Designing a minibinder against an RCK domain protein

The target is an RCK C-terminal domain-containing protein from the bacterial phylum Aquificota, and the sequence used here may be just one domain of it.

Target sequence: MKRVGATEVVPQDVIGATRMASYIIHPAVVNFLDLLQHSGDFALKLEEVVVPEDSHFCGRILKEIKIPSKTGAIVIGIKRKDGEFIISPTSSQMILPGDILIVLGTKENIEKLKEYIKESQKVEK

The site is a patch of hydrophobic strand residues bordered by loops and helices. A 75-residue minibinder with three helices meets it mainly through the first two.

Starting binder: SDDLLEQFKEWTEENIEMFLEDNPDDKEELRRLFQTAPILAYLILKERGKFESEEEAEEFFEEALEIVEELIDNQ

Predicted starting complex, target first:
């Protein structure tokens, strides 16, 4: 495939034609897609993590849970059980039973989160 | 409106702070994680119909990239 020199153009008038080309015009999107492909233990993954009904996360705010410091993963969004989607949830955001966390991290980060979300429910009954 | 961008900025500031709390020297991983956040926020918001126009979506993306670069560079 022959590469044509890229020009960064964002025309409002050619929306249909730019949908296929927007991946070419936005190198950051291409780099993001490459990060999602297999490239060893450093690959970043975007995963949905379900909050169990009995998780110690339930009823706590993100500031108290501290997912980035505990796991290295970051929570980009939350899908509520009622269909509401919260993008870029701030640290005062409370986690509710049945929430689905949209998380970014390595495989190891996300495995740590899955363990952490279940951890204290074995100790507190 | 600017509410989405302000929410994104606050989220970025808070999550950088939380990440660095126990990973203070891991500047390369900080950059990898947070440089992807504008792309993810843009794609998620676009898919959920949160932008009124393609121009608004592109402006959000460009401004979110600038926010992240500035916040990372200040670490």
């Amino acid at each position: 495939m022959k590469r044509v020199g890229a020009t960064e153009v964002v025309p409002q008038d050619v929306i249909g034609a730019t949908r296929m080309a927007s991946y070419i015009i936005h190198p950051a999107v291409v780099n993001f897609l490459d990060l999602l492909q297999h490239s060893g233990d450093f690959a970043l993954k975007l995963e949905e993590v379900v909050v169990p009904e009995d998780s110690h996360f339930c009823g706590r705010i993100l500031k108290e849970i501290k997912i980035p410091s505990k796991t290295g993963a970051i929570v980009i969004g939350i899908k509520r059980k009622d269909g509401e989607f919260i993008i870029s949830p701030t640290s005062s955001q409370m986690i509710l039973p049945g929430d689905i966390l949209i998380v970014l991290g390595t495989k190891e980060n996300i495995e740590k989160l899955k363990e952490y979300i279940k951890e204290s429910q074995k100790v507190e009954k | 409106s600017d509410d989405l961008l302000e929410q994104f900025k606050e989220w970025t500031e808070e999550n950088i702070e939380m990440f660095l709390e126990d990973n203070p020297d891991d500047k390369e991983e900080l950059r990898r994680l947070f440089q992807t956040a504008p792309i993810l926020a843009y794609l998620i918001l676009k898919e959920r119909g949160k932008f009124e126009s393609e121009e608004e979506a592109e402006e959000f993306f460009e401004e979110a990239l600038e926010i992240v670069e500035e916040l990372i560079d200040n670490q």

The target's strands present Leu46, Ile74, Ile76, Phe85, Ile87 and Leu104. Around them lie Phe42 and Leu44 in a loop, a stretch carrying Lys66, Pro68 and Ser69, and a polar loop from Ser88 to Ser91.

All structures here are models, and every statement about binding is a prediction computed from them rather than a measurement. Each mutant is built on and compared with the reference, the best design up to that point.

1. Glu14→Ala, in the binder's first helix, is computed to be strongly unfavorable. The glutamate rests against target Ser91 and hydrogen-bonds to both its side chain and its backbone. Alanine's methyl group can form neither bond, which may be why the mutant has no reliable placement on the target.

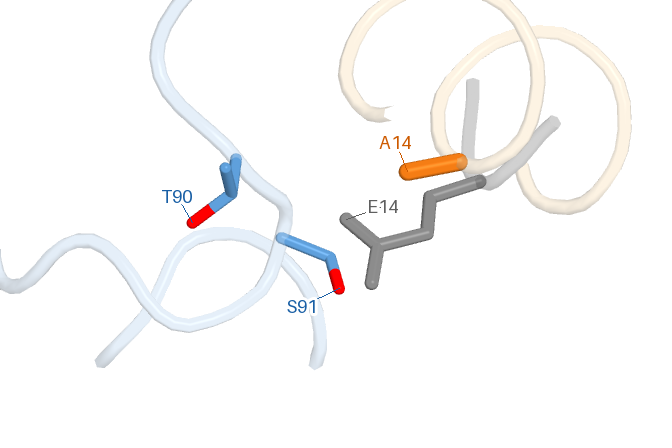
Binder Glu14→Ala beside target Thr90 and Ser91, with the old side chain gray, the new one orange and target residues blue. Only one of the repeated predictions is pictured each time, with dashes for its possible hydrogen bonds; the text counts only contacts that most of the models share.

2. With Glu29→Leu and Thr36→Glu together in the second helix, predicted binding is stronger. Binder Glu29 only grazes the target, whereas Leu29 lies against target Phe42, a natural hydrophobic partner. Binder position 36 trades target Phe32 and Leu35 for Leu36. Farther away, binder Met18 and Asp22 gain hydrogen bonds to target Ser69, and binder Asn23 gains one to the backbone of target Pro68. Neither substitution can be credited alone, and both enter the reference.

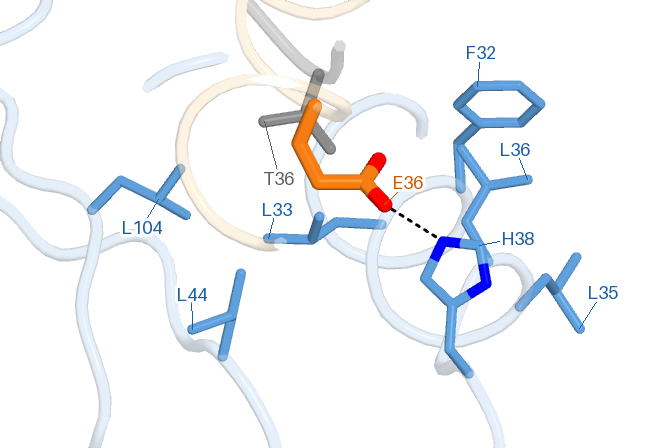
Binder Thr36→Glu among target residues including Phe32, Leu35 and Leu36.

3. Leu40→Ala, in the second helix, makes the modelled interaction much weaker. Leucine reaches target Leu46, Ile76 and Leu104, while alanine reaches only Leu46, probably leaving the hydrophobic strands poorly covered. Binder Gln7 and Met18 also lose hydrogen bonds to the target backbone, so the effect extends to the first helix.

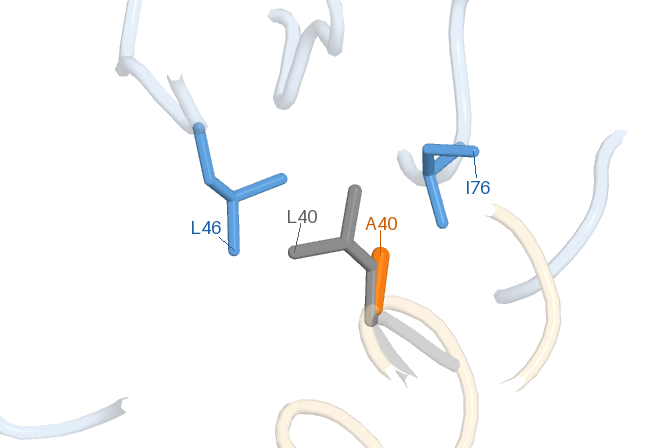
Binder Leu40→Ala with target Leu46 and Ile76.

4. Leu33→Phe, on the same helix, comes out far behind in the prediction. Leucine nestles among target Leu44, Ile74 and Leu104, but with phenylalanine the model finds no dependable arrangement. Both residues are hydrophobic, so the likely trouble is the size and flat shape of the ring.

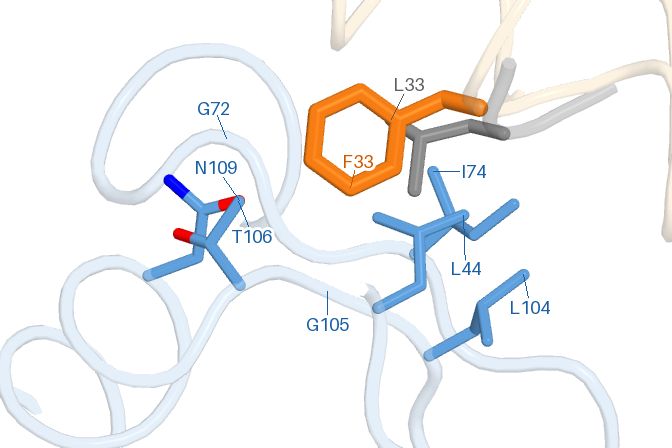
Binder Leu33→Phe near target Leu44, Ile74 and Leu104.

5. When Asp22→Gln is made at the end of the first helix, predicted binding is greatly reduced. Aspartate touches target Ser69 and hydrogen-bonds to it. Glutamine can form hydrogen bonds too, yet the complex becomes uncertain, suggesting that aspartate's short reach or its charge matters here.

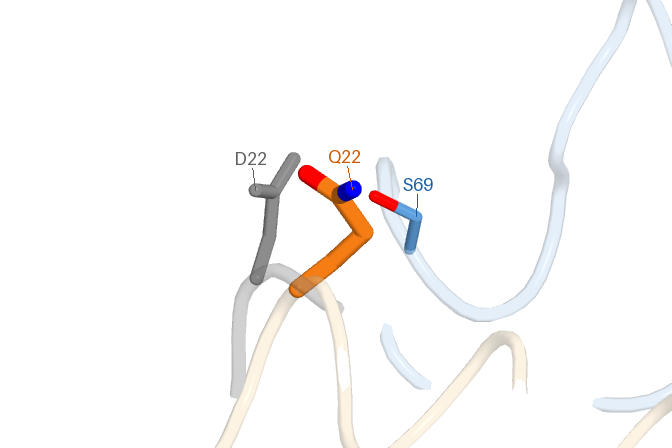
Binder Asp22→Gln next to target Ser69.

6. Glu36→Asp, in the second helix, is computed to be highly unfavorable. The binder's glutamate leans on target Leu36, and with aspartate the binder cannot be placed reliably. The charge is the same, which points to length, although this modest contact does not explain so large a loss.

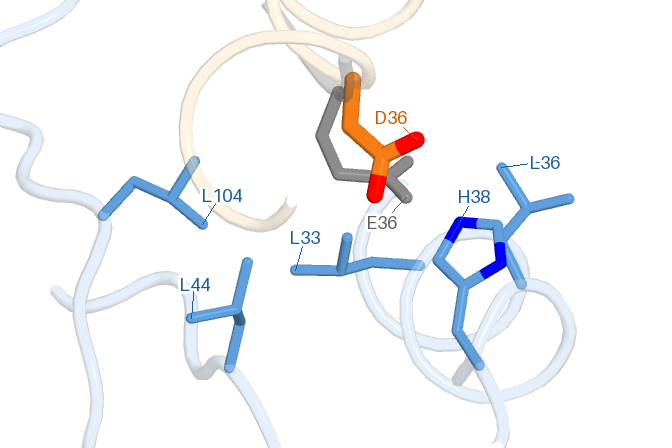
Binder Glu36→Asp near target Leu36, His38 and Leu44.

7. For Asp22→Phe, in the first helix, predicted binding is far weaker. No trustworthy complex emerges. Phenylalanine's side chain cannot reproduce the hydrogen bond to target Ser69, and a large nonpolar ring is plausibly a poor neighbor for that small hydroxyl.

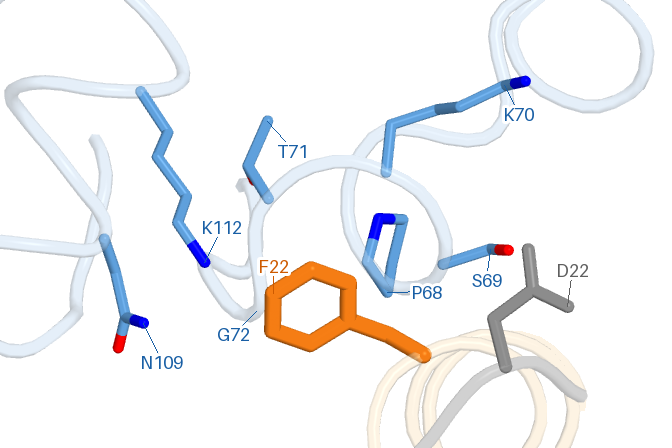
Binder Asp22→Phe with the target stretch from Pro68 to Gly72.

8. Glu21→Asp, also in the first helix, sharply reduces predicted binding. Glutamate forms a salt bridge with target Lys66. Aspartate keeps the charge but is one carbon shorter and may not reach the lysine, though the mutant's position is too uncertain to confirm this.

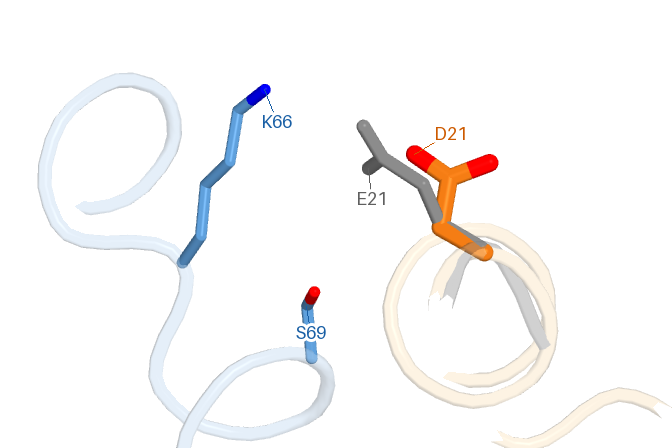
Binder Glu21→Asp with target Lys66 and Ser69.

9. With Glu36→Trp in the second helix, the modelled interaction gets much weaker. A bulky, rigid ring system replaces the flexible chain that touches target Leu36, and the binder no longer settles convincingly. Crowding is possible, but since the smaller aspartate also fares badly, bulk cannot be the whole story at this position.

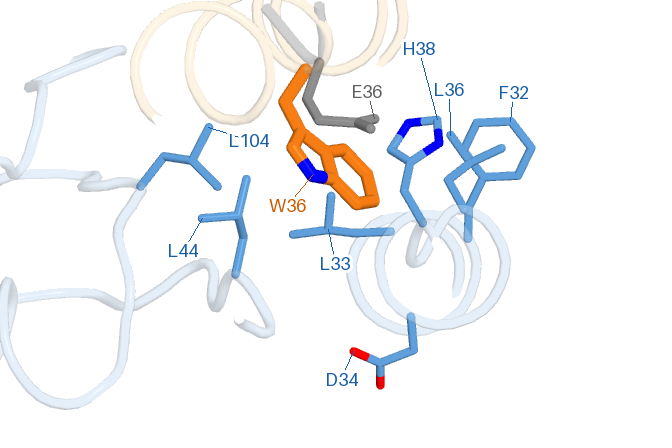
Binder Glu36→Trp near target Phe32, Leu36, Leu44 and Leu104.

10. Phe19→Met, in the first helix, falls far behind the reference in the prediction. The ring lies on target Gly72, whereas methionine contacts target Pro68. Binder Met18 and Asn23 lose hydrogen bonds to this stretch, and binder Glu28 loses touch with target Phe42. Glycine leaves its backbone accessible to a flat ring, and that fit may help align the neighboring contacts.

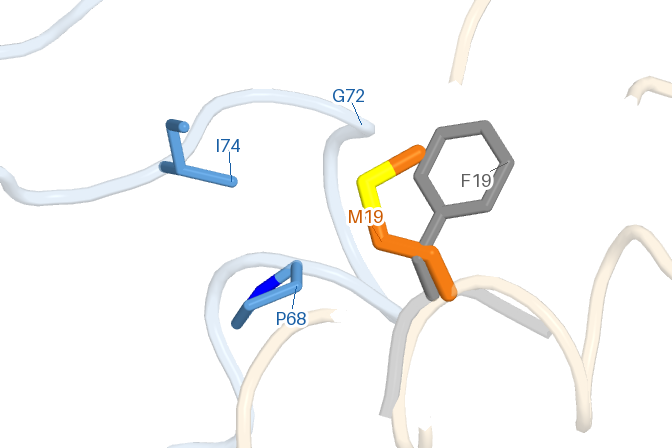
Binder Phe19→Met with target Pro68, Gly72 and Ile74.

11. Leu33→Ala, in the second helix, is computed to be very unfavorable. Alanine is probably too small to fill leucine's place among target Leu44, Ile74 and Leu104, and the binding mode is left unresolved. Taken with the phenylalanine result, this suggests a pocket suited to a medium-sized aliphatic side chain.

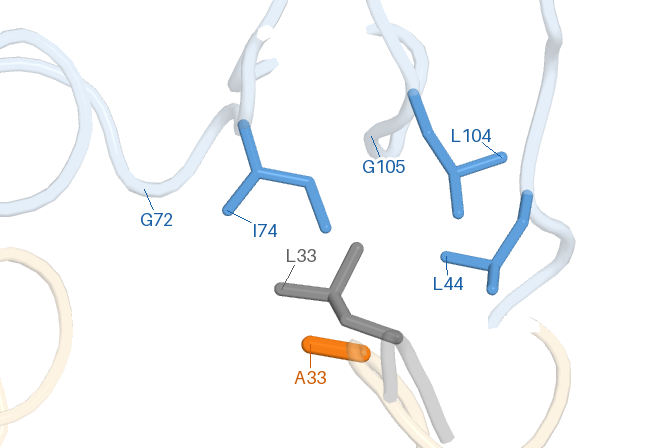
Binder Leu33→Ala near target Leu44, Ile74 and Leu104.

12. Asp22→Leu, in the first helix, leaves predicted binding much weaker. Leucine branches as aspartate does but offers target Ser69 no polar group, and the model cannot dock the mutant with confidence. Glutamine, phenylalanine and leucine are all larger than aspartate and uncharged, so size and charge remain entangled as explanations.

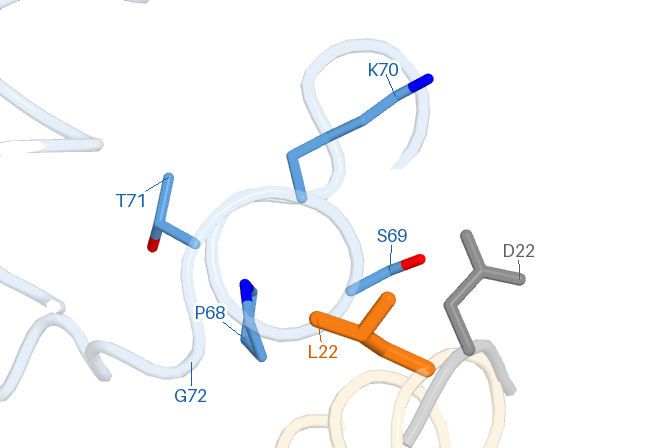
Binder Asp22→Leu beside target Pro68, Ser69 and Gly72.

13. With Glu14→Asp in the first helix, predicted binding is improved. Aspartate keeps the packing against target Ser91 and the hydrogen bonds to its side chain and backbone, although binder Gln7 loses a bond to the backbone of target Ile87. The contacts alone do not explain the gain, but a shorter chain may give up less freedom to make the same bonds. Asp14 joins the reference.

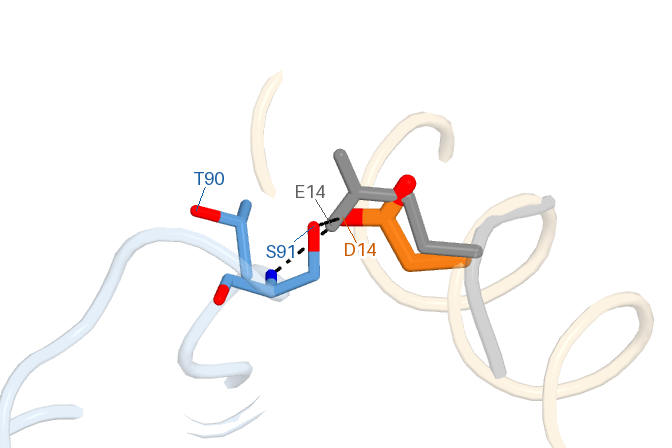
Binder Glu14→Asp beside target Thr90 and Ser91.

14. Met18→Gln in the first helix and Asn23→Thr in the following loop are together computed to be strongly unfavorable. In the reference, binder Met18 sits against target Pro68 and shares a backbone hydrogen bond with Ser69, while binder Asn23 bonds to the backbones of both. The mutant has no well-defined placement. Threonine may be too short to replace asparagine, but either substitution could be responsible.

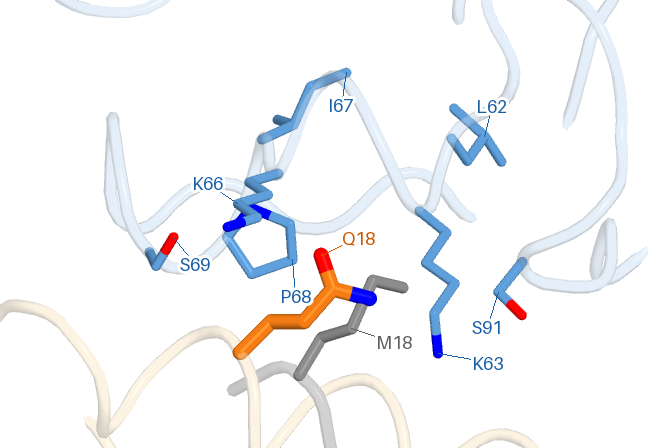
Binder Met18→Gln near target Lys66, Pro68 and Ser69.

15. The pair Glu36→Ile and Ile39→Gln, in the second helix, comes out behind in the prediction. In the current reference, both positions only brush the target. Binder Ile36 packs against target Phe32, Leu36 and Leu104, and binder Gln39 against Phe32. The added contact looks helpful, especially isoleucine's hydrophobic packing, so it leaves the decline unexplained.

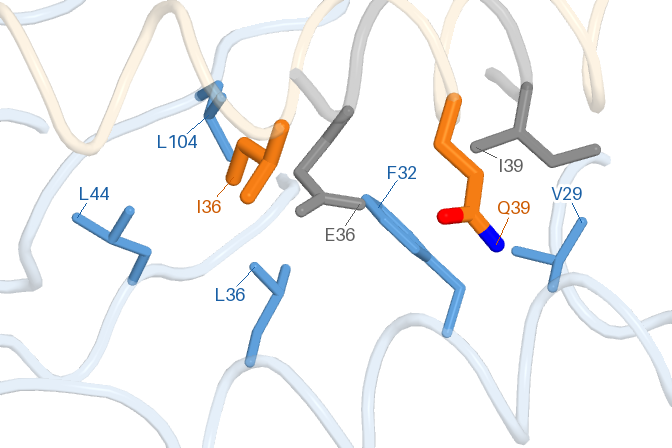
Binder Glu36→Ile and Ile39→Gln near target Phe32, Leu36 and Leu104.

16. Combining Phe34→Tyr and Glu36→Arg in the second helix greatly reduces predicted binding. The resulting complex is too uncertain to interpret. Tyrosine adds a hydroxyl to a ring that meets hydrophobic target Ile74, while arginine reverses a charge near target Phe32, Leu44 and Leu104. Either could be costly, and this mutant cannot separate them.

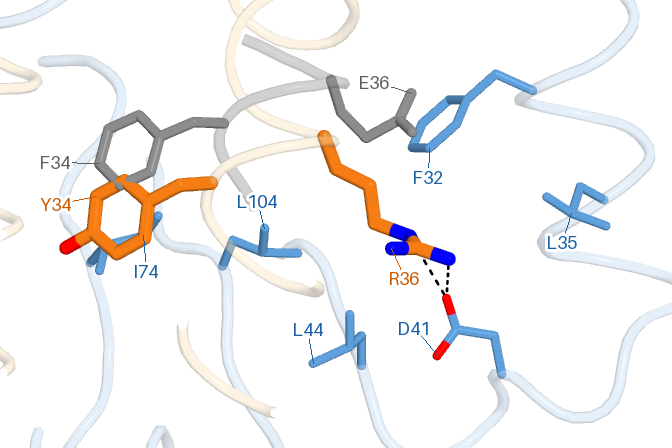
Binder Phe34→Tyr and Glu36→Arg near target Phe32, Leu44, Ile74 and Leu104.

17. With Phe8→Trp in the first helix and Glu58→Asp in the third, the modelled interaction gets far weaker. Either ring at binder position 8 only skims target Ser88. Binder Glu58 has no steady partner, while the mutant's Asp58 and Phe61 both reach target His26. Binder Gln7 and Glu36 also gain contacts, but binder Asn23 loses its hydrogen bond to the backbone of target Pro68. That loss may contribute, though it does not clearly account for such a drop.

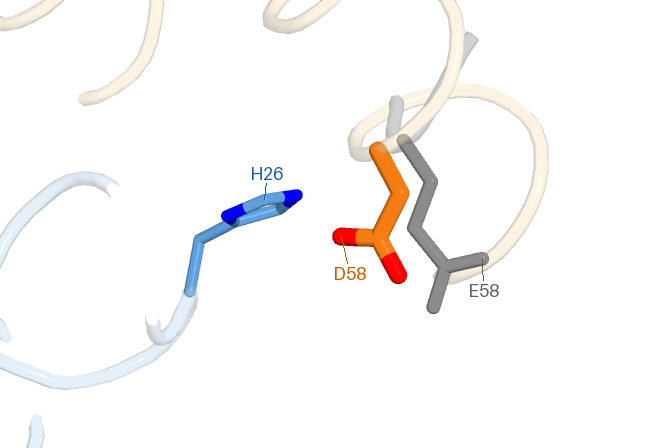
Binder Glu58→Asp with target His26.

18. Met18→Asp, in the first helix, is computed to be favorable. Aspartate keeps the contact with target Pro68, adds one with Lys66, and uses its side chain to bond to the Ser69 backbone, where methionine uses its main chain. Binder Asn15 also gains contact with target Ile74. A short carboxylate plausibly suits this spot, next to a lysine and the start of a target helix. Asp18 is kept.

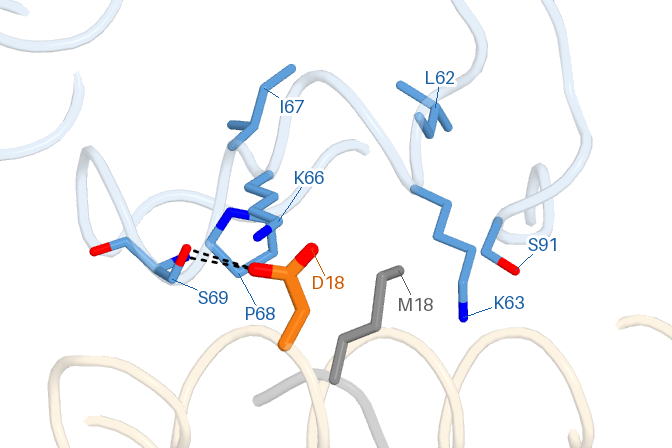
Binder Met18→Asp near target Lys66, Pro68 and Ser69.

The best design overall is mutant 18, which carries Glu14→Asp, Met18→Asp, Glu29→Leu and Thr36→Glu. Its predicted binding is far stronger than that of the starting binder, and its interface is modelled with confidence.

Final binder: SDDLLEQFKEWTEDNIEDFLEDNPDDKELLRRLFQEAPILAYLILKERGKFESEEEAEEFFEEALEIVEELIDNQ

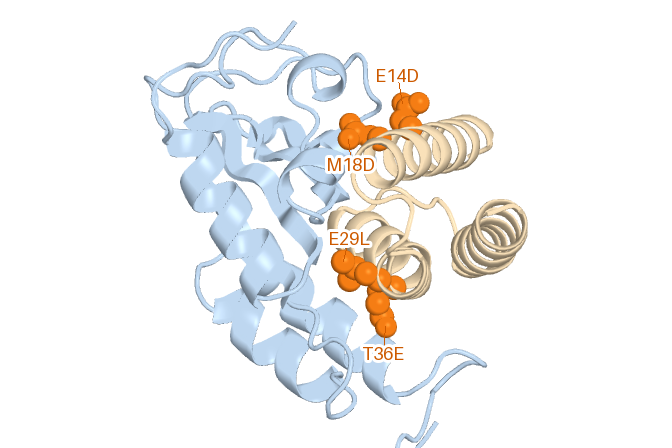
The whole final complex, with the target pale blue, the binder pale orange and the side chains that differ from the start as orange spheres.

For this target, the predictions favor a closely fitted hydrophobic center. Leucines at binder positions 33 and 40 cover target Leu44, Leu46, Ile74 and Leu104. Binder Trp11, Phe34, Ile44 and Leu45 also lie on the strands, though none is varied alone. Binder Leu29, against target Phe42, is favored in combination with Glu36.

Around that center, the predictions favor acidic side chains of particular lengths: binder Asp14 for target Ser91, binder Asp18 and Asp22 for target Ser69, and the longer binder Glu21 for target Lys66. They also favor keeping the ring of binder Phe19 on target Gly72 and, less certainly, binder Asn23 on the nearby backbone.

The changes they disfavor are alanine at binder positions 14, 33 or 40, an aromatic ring at 33, a shorter acid at 21, larger neutral residues at 22, and aspartate or tryptophan at 36. Extra contacts at the edge of the site do not by themselves guarantee stronger predicted binding.